Improving a minibinder against a LytTR family transcriptional regulator

The target is a LytTR family transcriptional regulator from a Bacteroidota bacterium, possibly a single domain of it.

Target sequence: MEQMPLKWIALPQNGGYVLSDVKDILYCESDGNYSTVYMQDGSRHLACRKLKEMEARLPKECFVRIHHGYLVNLFHVKKYHRGDGGQVELSNGLRLDVSRRKKQAFLERLIVV

Starting binder sequence: HPMSLAKIIFKLFLKLIKKLSKEVSLESKIEAVDDIKDEFLQLYQSGKITKSDFDELLKMANDLKDKYEAELAAQ

This is the structural model for those sequences.
């Protein structure tokens, strides 16, 4: 799939919102009571929603929970490194752990040849 | 020690929501908590409250939301 359907996210910033296409999200990280949204351009934004709620609001066809702390955009996952749960490698080179419990659900999103 | 700004703000919010409690559905209360969380973030991002106040407010709001969601699930 070359292109995701257009979906908008309103990212809170300085008394308003920055509107972004969800395709530009690399991943979201849990920070306890809120989440941090990491963008492809290197910016990051606070969301006053827990990661579970972010998961529920973002397009399920594109975002998968790989760890209690990480929700990743599959469009930006470039490699999977084997291990107990293994690691995903994102388009920016960042490696994120896949929990053992989440590994099977993540692999099911892939066509393994 | 003086009550933190966060506790003062949240106490006022709680007082308001409790006054409306019998006439407002649990779904509407949950929505109100989400709305006030959005306002807390804006206060923090505009420099009106500290990071410490924001973290405390968000913790209290999330705890309240959890309570209302548990009550809703028990219906």
């Amino acid at each position: 799939m070359e292109q995701m359907p257009l979906k908008w996210i309103a990212l809170p910033q300085n008394g308003g919102y920055v509107l972004s296409d969800v395709k530009d999200i690399l991943y979201c990280e849990s920070d306890g009571n809120y989440s941090t949204v990491y963008m492809q351009d290197g910016s990051r934004h606070l969301a006053c929603r827990k990661l579970k709620e972010m998961e529920a609001r973002l397009p399920k066809e594109c975002f998968v929970r790989i760890h209690h702390g990480y929700l990743v955009n599959l469009f930006h996952v470039k490699k999977y490194h084997r291990g107990d749960g293994g690691q995903v490698e994102l388009s920016n080179g960042l490696r994120l752990d896949v929990s053992r419990r989440k590994k099977q659900a993540f692999l099911e999103r892939l066509i393994v040849v | 020690h003086p009550m933190s700004l966060a506790k003062i703000i949240f106490k006022l919010f709680l007082k308001l929501i409790k006054k409306l409690s019998k006439e407002v559905s649990l779904e509407s209360k949950i929505e109100a908590v989400d709305d006030i969380k959005d306002e807390f973030l804006q206060l923090y991002q505009s420099g009106k409250i500290t990071k410490s106040d924001f973290d405390e407010l968000l913790k209290m709001a999330n705890d309240l939301k959890d309570k209302y969601e548990a009550e809703l699930a028990a219906q």

All structures and binding changes described here are computed predictions, and none has been checked by measurement.

Step 1. The starting binder, our first template, receives D55E + L58M in helix 3. D55 only grazes the target's Y34, while L58 rests against target N33, Y34 and C48. The pair comes out ahead in the prediction and becomes the template. E55 hydrogen-bonds to Y34 and lies against it, despite nearing the target's acidic D31, and M58 keeps the C48 contact. Glutamate's reach or methionine's flexibility may help, but the replacements are not tested separately.

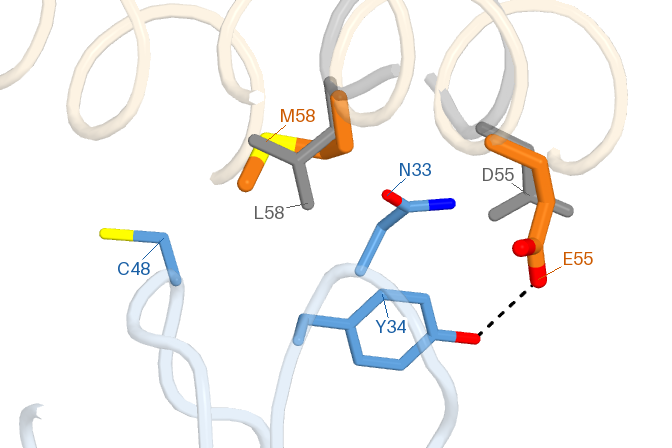
L58M and D55E beside target N33, Y34 and C48, with old side chains gray, new ones orange and target residues blue. Throughout, dashed lines are the polar contacts of just the one model drawn; the text follows the consensus of the predictions, so the two can differ.

Step 2. D34Q + F40Y + S46A alters helix 2. Binder D34 lies against target R49, near the like-charged E53, whereas F40 and S46 have no lasting contact. The combination is predicted to weaken binding and is dropped. The model cannot place this binder reliably, so there are no new contacts to interpret and no single replacement to blame.

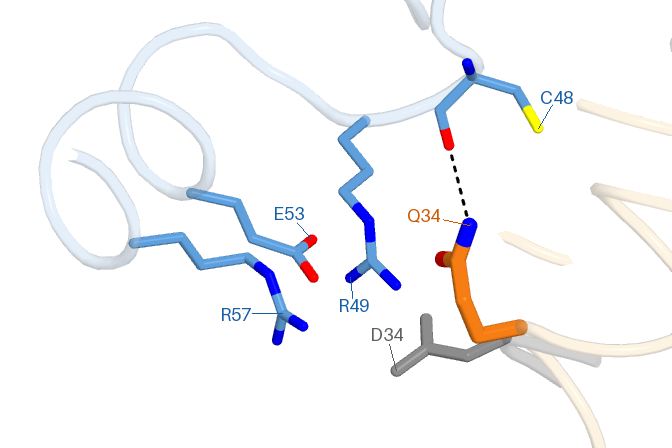
D34Q with target C48, R49, E53 and R57.

Step 3. K37M changes a helix 2 lysine that touches target C48 and hydrogen-bonds to its backbone, but also holds a positive charge near R49. The modelled interaction gets stronger, and M37 joins the template. Methionine gives up the hydrogen bond and still packs against C48. Probably it pays to keep a long, helix-friendly side chain here while removing the repulsion from the arginine.

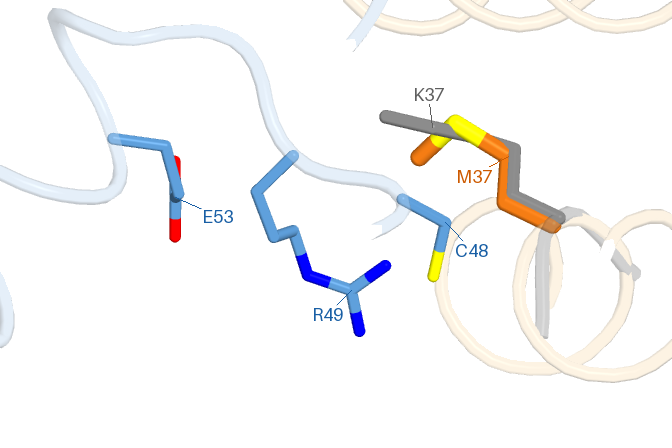
K37M with target C48, R49 and E53.

Step 4. M37P replaces the methionine resting on target C48. This is predicted to be very harmful, so M37 stays. Proline still touches C48, but binder D34 and L41 lose their packing against target R49 and A47, and new hydrogen bonds appear elsewhere. Proline lacks the backbone NH that a helix needs, so it likely distorts helix 2.

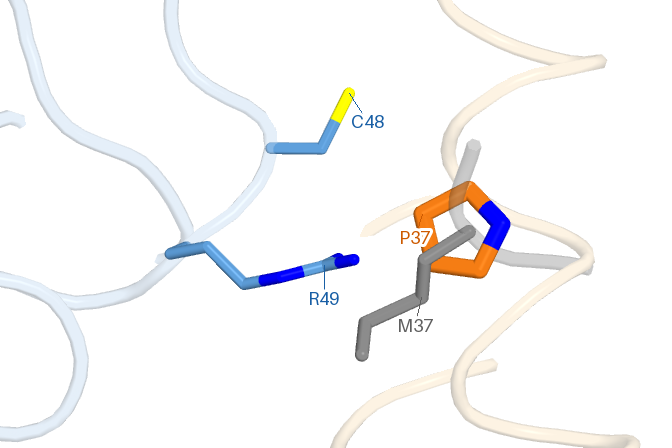
M37P with target C48 and R49.

Step 5. M37K + D38N + Q45H runs along helix 2. M37 and D38 touch target C48, D38 forms a salt bridge with R49, and Q45 hydrogen-bonds to P12 and N14. The variant comes out behind in the prediction and is set aside. K37 regains its bond to C48, N38 makes only faint contact, and H45 leans on target Q13, N14 and L46. Restoring a positive charge near R49 while removing a negative one is a plausible cause, consistent with step 3.

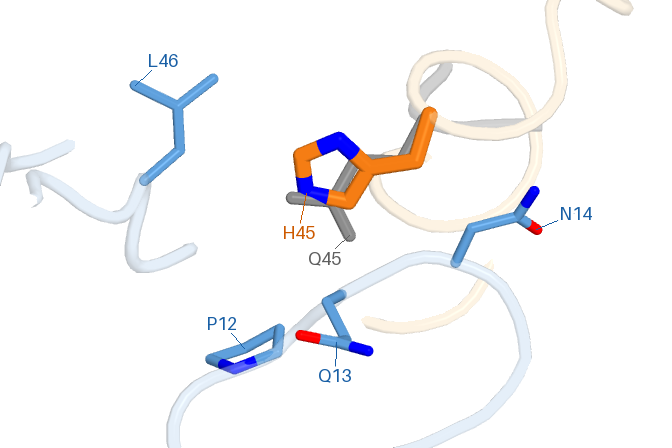
Q45H with target P12, Q13, N14 and L46.

Step 6. F54L + E55G changes the helix 3 residues that flank target Y34: F54 packs against it, and E55 adds a hydrogen bond. Binding is predicted to weaken greatly, and the template stands. L54 still meets the tyrosine, as M58 now does, but G55 hardly reaches it. The loss of an aromatic partner, the missing hydrogen bond and glycine's tendency to loosen helices could all contribute.

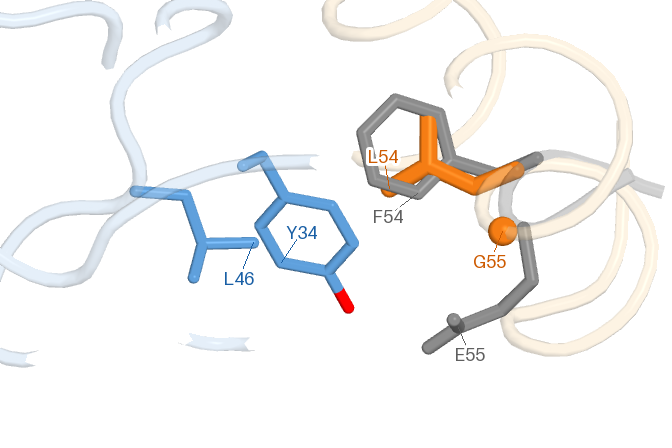
F54L and E55G with target Y34 and L46.

Step 7. In S46G + N62W, the binder's serine merely brushes target N14, while its helix 3 asparagine hydrogen-bonds to the N33 backbone and lies against K50. The pair falls far behind in the prediction and is discarded. No dependable binding arrangement emerges. Tryptophan may be a poor fit for a site that suits a small amide, although glycine could also unsettle helix 2.

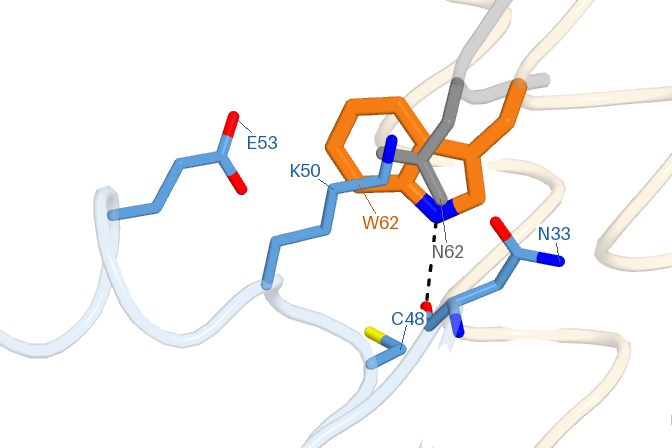
N62W with target N33, C48, K50 and E53.

Step 8. Y44F + F54L + N62H replaces binder residues that contact target L46, Y34, and N33 with K50, respectively. The modelled interaction gets much weaker, so none is kept. Again the binder's placement is uncertain. This variant shares F54L with step 6 and the loss of N62 with step 7, which casts suspicion on those changes without isolating either.

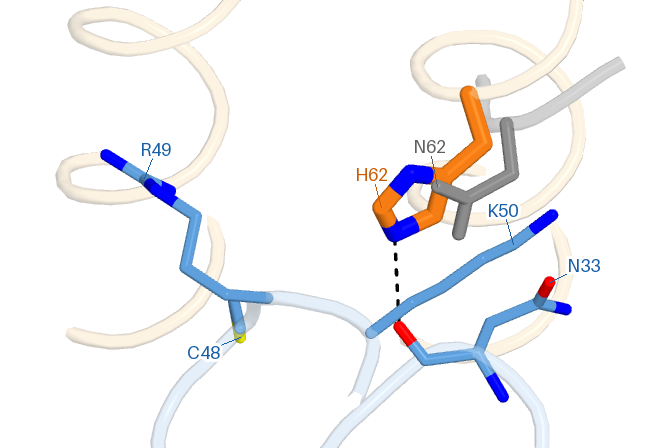
N62H with target N33, C48, R49 and K50.

Step 9. D34T acts on an aspartate that, in the current template, rests on target R49 and forms a salt bridge with R57, close to E53. It is predicted to impair binding, and D34 remains. Threonine only skims R49 and loses the bridge. Its short, branched side chain seems to offer nothing in exchange, and it is also less comfortable in a helix than most unbranched ones.

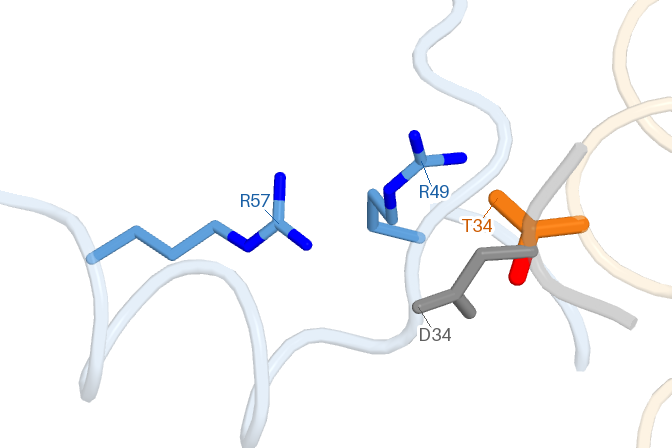
D34T with target R49 and R57.

Step 10. Q42Y changes a helix 2 glutamine that has no consistent contact in the template. The replacement is predicted to be harmless, with no clear gain, and is not adopted. The tyrosine ring settles against target N14 and G15. This loop evidently has room for an aromatic group, but an added contact need not improve predicted binding.

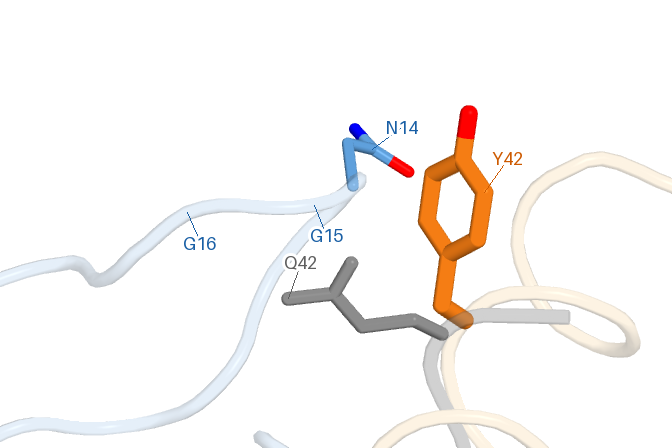
Q42Y with target N14, G15 and G16.

Step 11. D34A + K65L removes charges from helices 2 and 3. Binder D34 touches target R49 and pairs with R57, while K65 pairs with E53 despite the nearby arginines. This is predicted to impair binding severely, and the template is unchanged. A34 scarcely meets R49, and L65 makes no stable contact. Nonpolar side chains probably leave this charged patch without partners, though their separate shares are unknown.

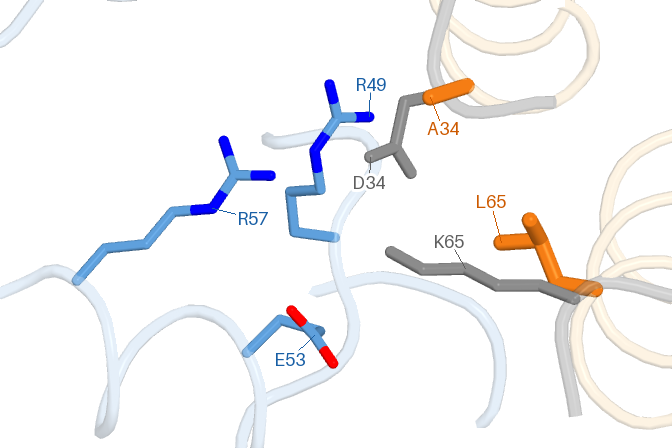
D34A and K65L with target R49, E53 and R57.

Step 12. D34W + E55M replaces the binder's acidic partners for target R57 and Y34. The result comes out far behind in the prediction and is rejected. W34 spreads over R49 and E53 without a salt bridge, while M55 loses the hydrogen bond and most of the contact with Y34. Greasy bulk appears to be a poor substitute for polar pairing at one or both sites.

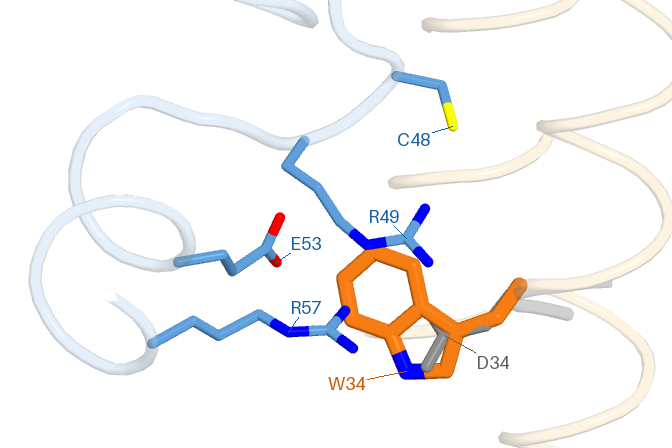
D34W with target C48, R49, E53 and R57.

Step 13. L41I + K59H involves a helix 2 leucine nestled among target P12, L46, A47 and C48, and a helix 3 lysine that just brushes N33. The modelled interaction gets weaker, and neither is retained. The new residues touch the same neighbours, while the salt bridge to target R49 shifts from binder D38 to D34. These contacts do not clearly explain the decline.

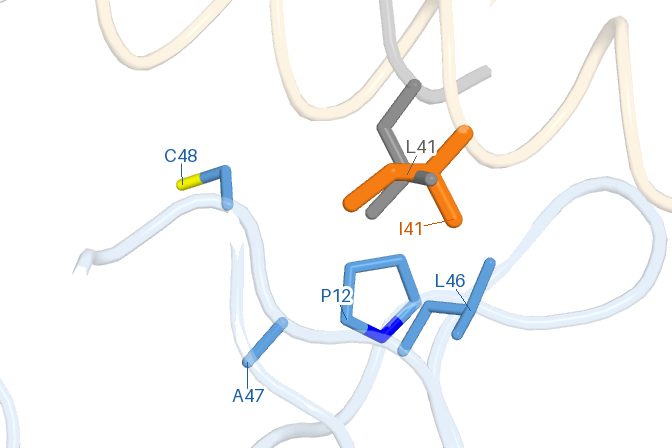
L41I with target P12, L46, A47 and C48.

Step 14. D34F + K59G + N62D alters the binder's contacts with target R49 and R57, its light touch on N33, and its hydrogen bond to the N33 backbone. The set is predicted to be very harmful and is left behind. No trustworthy complex results. One possible reason is that aspartate, though shaped like asparagine, cannot donate a hydrogen bond, but the accompanying replacements could matter as much.

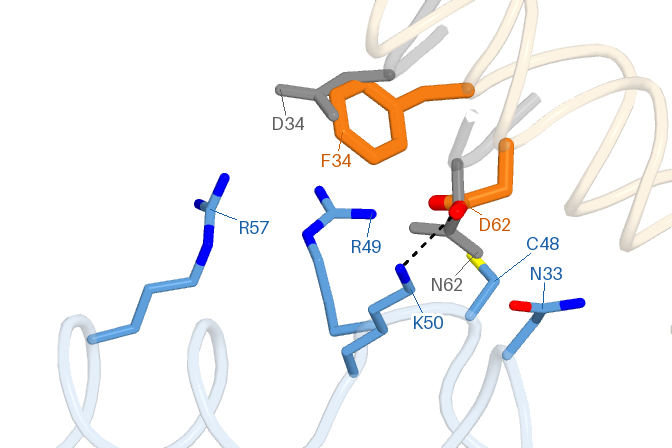
D34F and N62D with target N33, C48, R49, K50 and R57.

Step 15. D34Q + L41G + Q42Y reworks helix 2. D34 contacts target R49 and R57, L41 sits among P12 and L46 to C48, and Q42 has no regular partner. The combination is predicted to strengthen binding and becomes the template. Q34 hydrogen-bonds to the C48 backbone, still lies along R49 and brings no charge near E53. Y42 covers N14 and G15, while G41 makes little contact.  Binder Q45 now reaches target L46, and F54 reaches L46 and C48, although M37 and Y44 lose packing and D38 its salt bridge. Removing the leucine may let the helices settle differently. Q42Y alone was neutral and D34Q appeared in an unfavorable set, so the gain belongs to the combination.

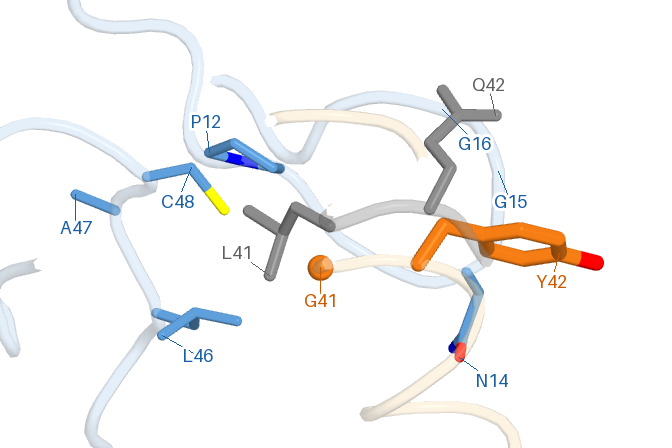
L41G and Q42Y with target P12, N14, G15, G16, L46, A47 and C48.

Step 16. Next comes M37Y + Y42Q + K59D. Binder M37 now only grazes target C48, Y42 rests on N14 and G15, and K59 brushes N33. Predicted binding weakens sharply, so the template holds. Q42 hydrogen-bonds to the G15 and G16 backbone, and D59 to N33. However, Y37 presses on R49, and binder Q34 loses its hold on C48 and R49. The bulky ring may displace that glutamine, at a cost the new bonds cannot repay.

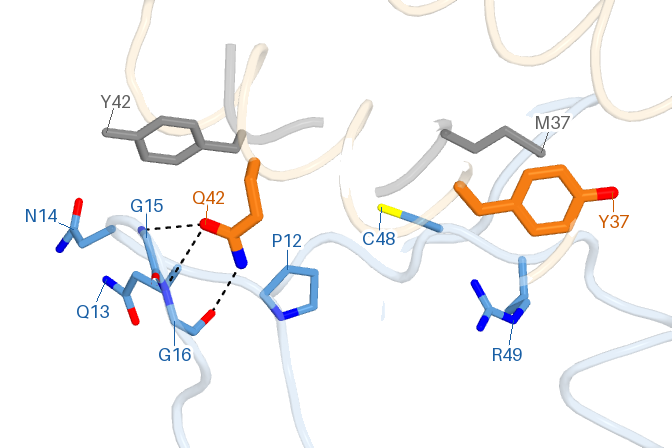
Y42Q and M37Y with target P12, Q13, N14, G15, G16, C48 and R49.

Step 17. E55D shortens the binder side chain that hydrogen-bonds to target Y34. The prediction is essentially level, and E55 stays. Aspartate makes the same bond, so in this template either acid seems long enough. Glutamate's extra reach is therefore an uncertain explanation for step 1.

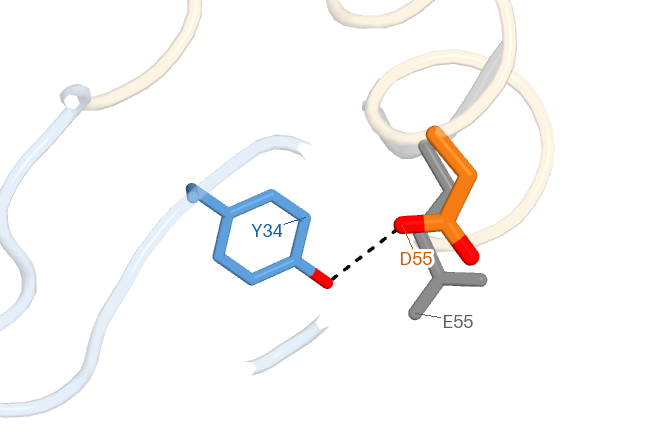
E55D with target Y34.

Step 18. I36T + Y44M + S52A concerns residues largely outside the interface: binder I36 and S52 have no persistent target contact, and Y44 only skims target L46. The set is predicted to improve binding and is carried forward. M44 likewise skims L46, while T36 and A52 stay clear, so contacts do not account for the gain. An effect on the binder's own fold is possible.

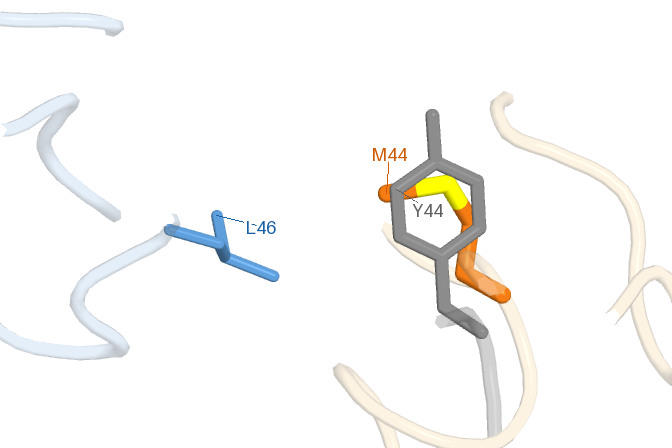
Y44M with target L46.

Step 19. K65E reverses the charge of a helix 3 lysine that forms a salt bridge with target E53 while sitting near R49. It comes out behind in the prediction, and K65 is kept. E65 now faces the like-charged E53, and binder Q34 trades its C48 hydrogen bond for bonds to R49 and R57. Turning attraction to E53 into repulsion is the likely cause.

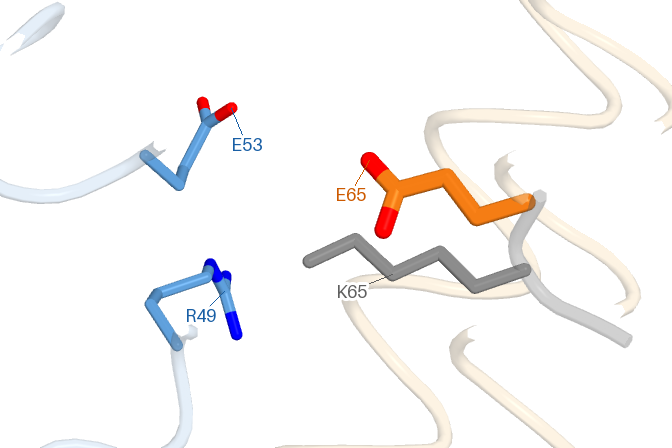
K65E with target R49 and E53.

The best design overall is the template from step 18. It comes out far ahead of the start in the prediction, with a confidently modelled interface, and carries D34Q + I36T + K37M + L41G + Q42Y + Y44M + S52A + D55E + L58M.

Final binder sequence: HPMSLAKIIFKLFLKLIKKLSKEVSLESKIEAVQDTMDEFGYLMQSGKITKADFEELMKMANDLKDKYEAELAAQ

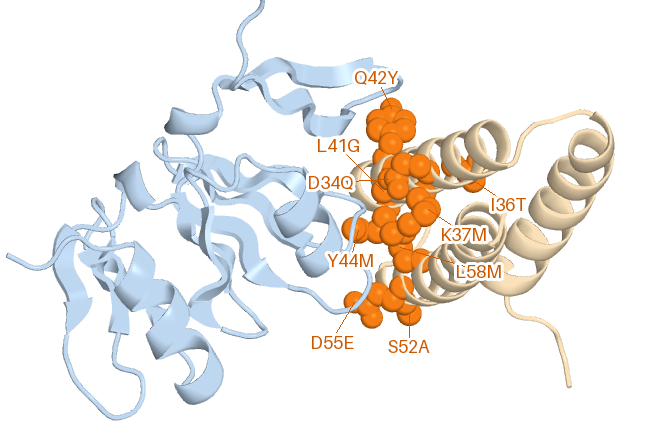
The final complex, with the target pale blue, the binder pale orange and side chains that differ from the start as orange spheres.

The predictions favor a binder with a nonpolar centre and well-matched polar edges. In the centre, aromatic F54 covers target Y34, L46 and C48, and flexible M58 meets N33 and C48. Around it, binder position 55 suits either acid as a partner for target Y34, and position 62 suits asparagine, which bonds to the N33 backbone and rests on K50. Position 65 favors a positive charge facing E53. Of these preferences, those at 54, 58 and 62 rest only on combined replacements.

On helix 2, the predictions favor uncharged methionine over lysine at 37, near target R49. Glutamine at 34 bonds to the C48 backbone and lies along R49, though it is favored only alongside G41 and Y42. Binder Y42 and Q45 extend the interface to target N14 and L46.

The predictions argue against proline at binder position 37, threonine at 34 and glutamate at 65. With less certainty, they also disfavor nonpolar residues at 34, 55 or 65, tyrosine at 37, and giving up F54 or N62.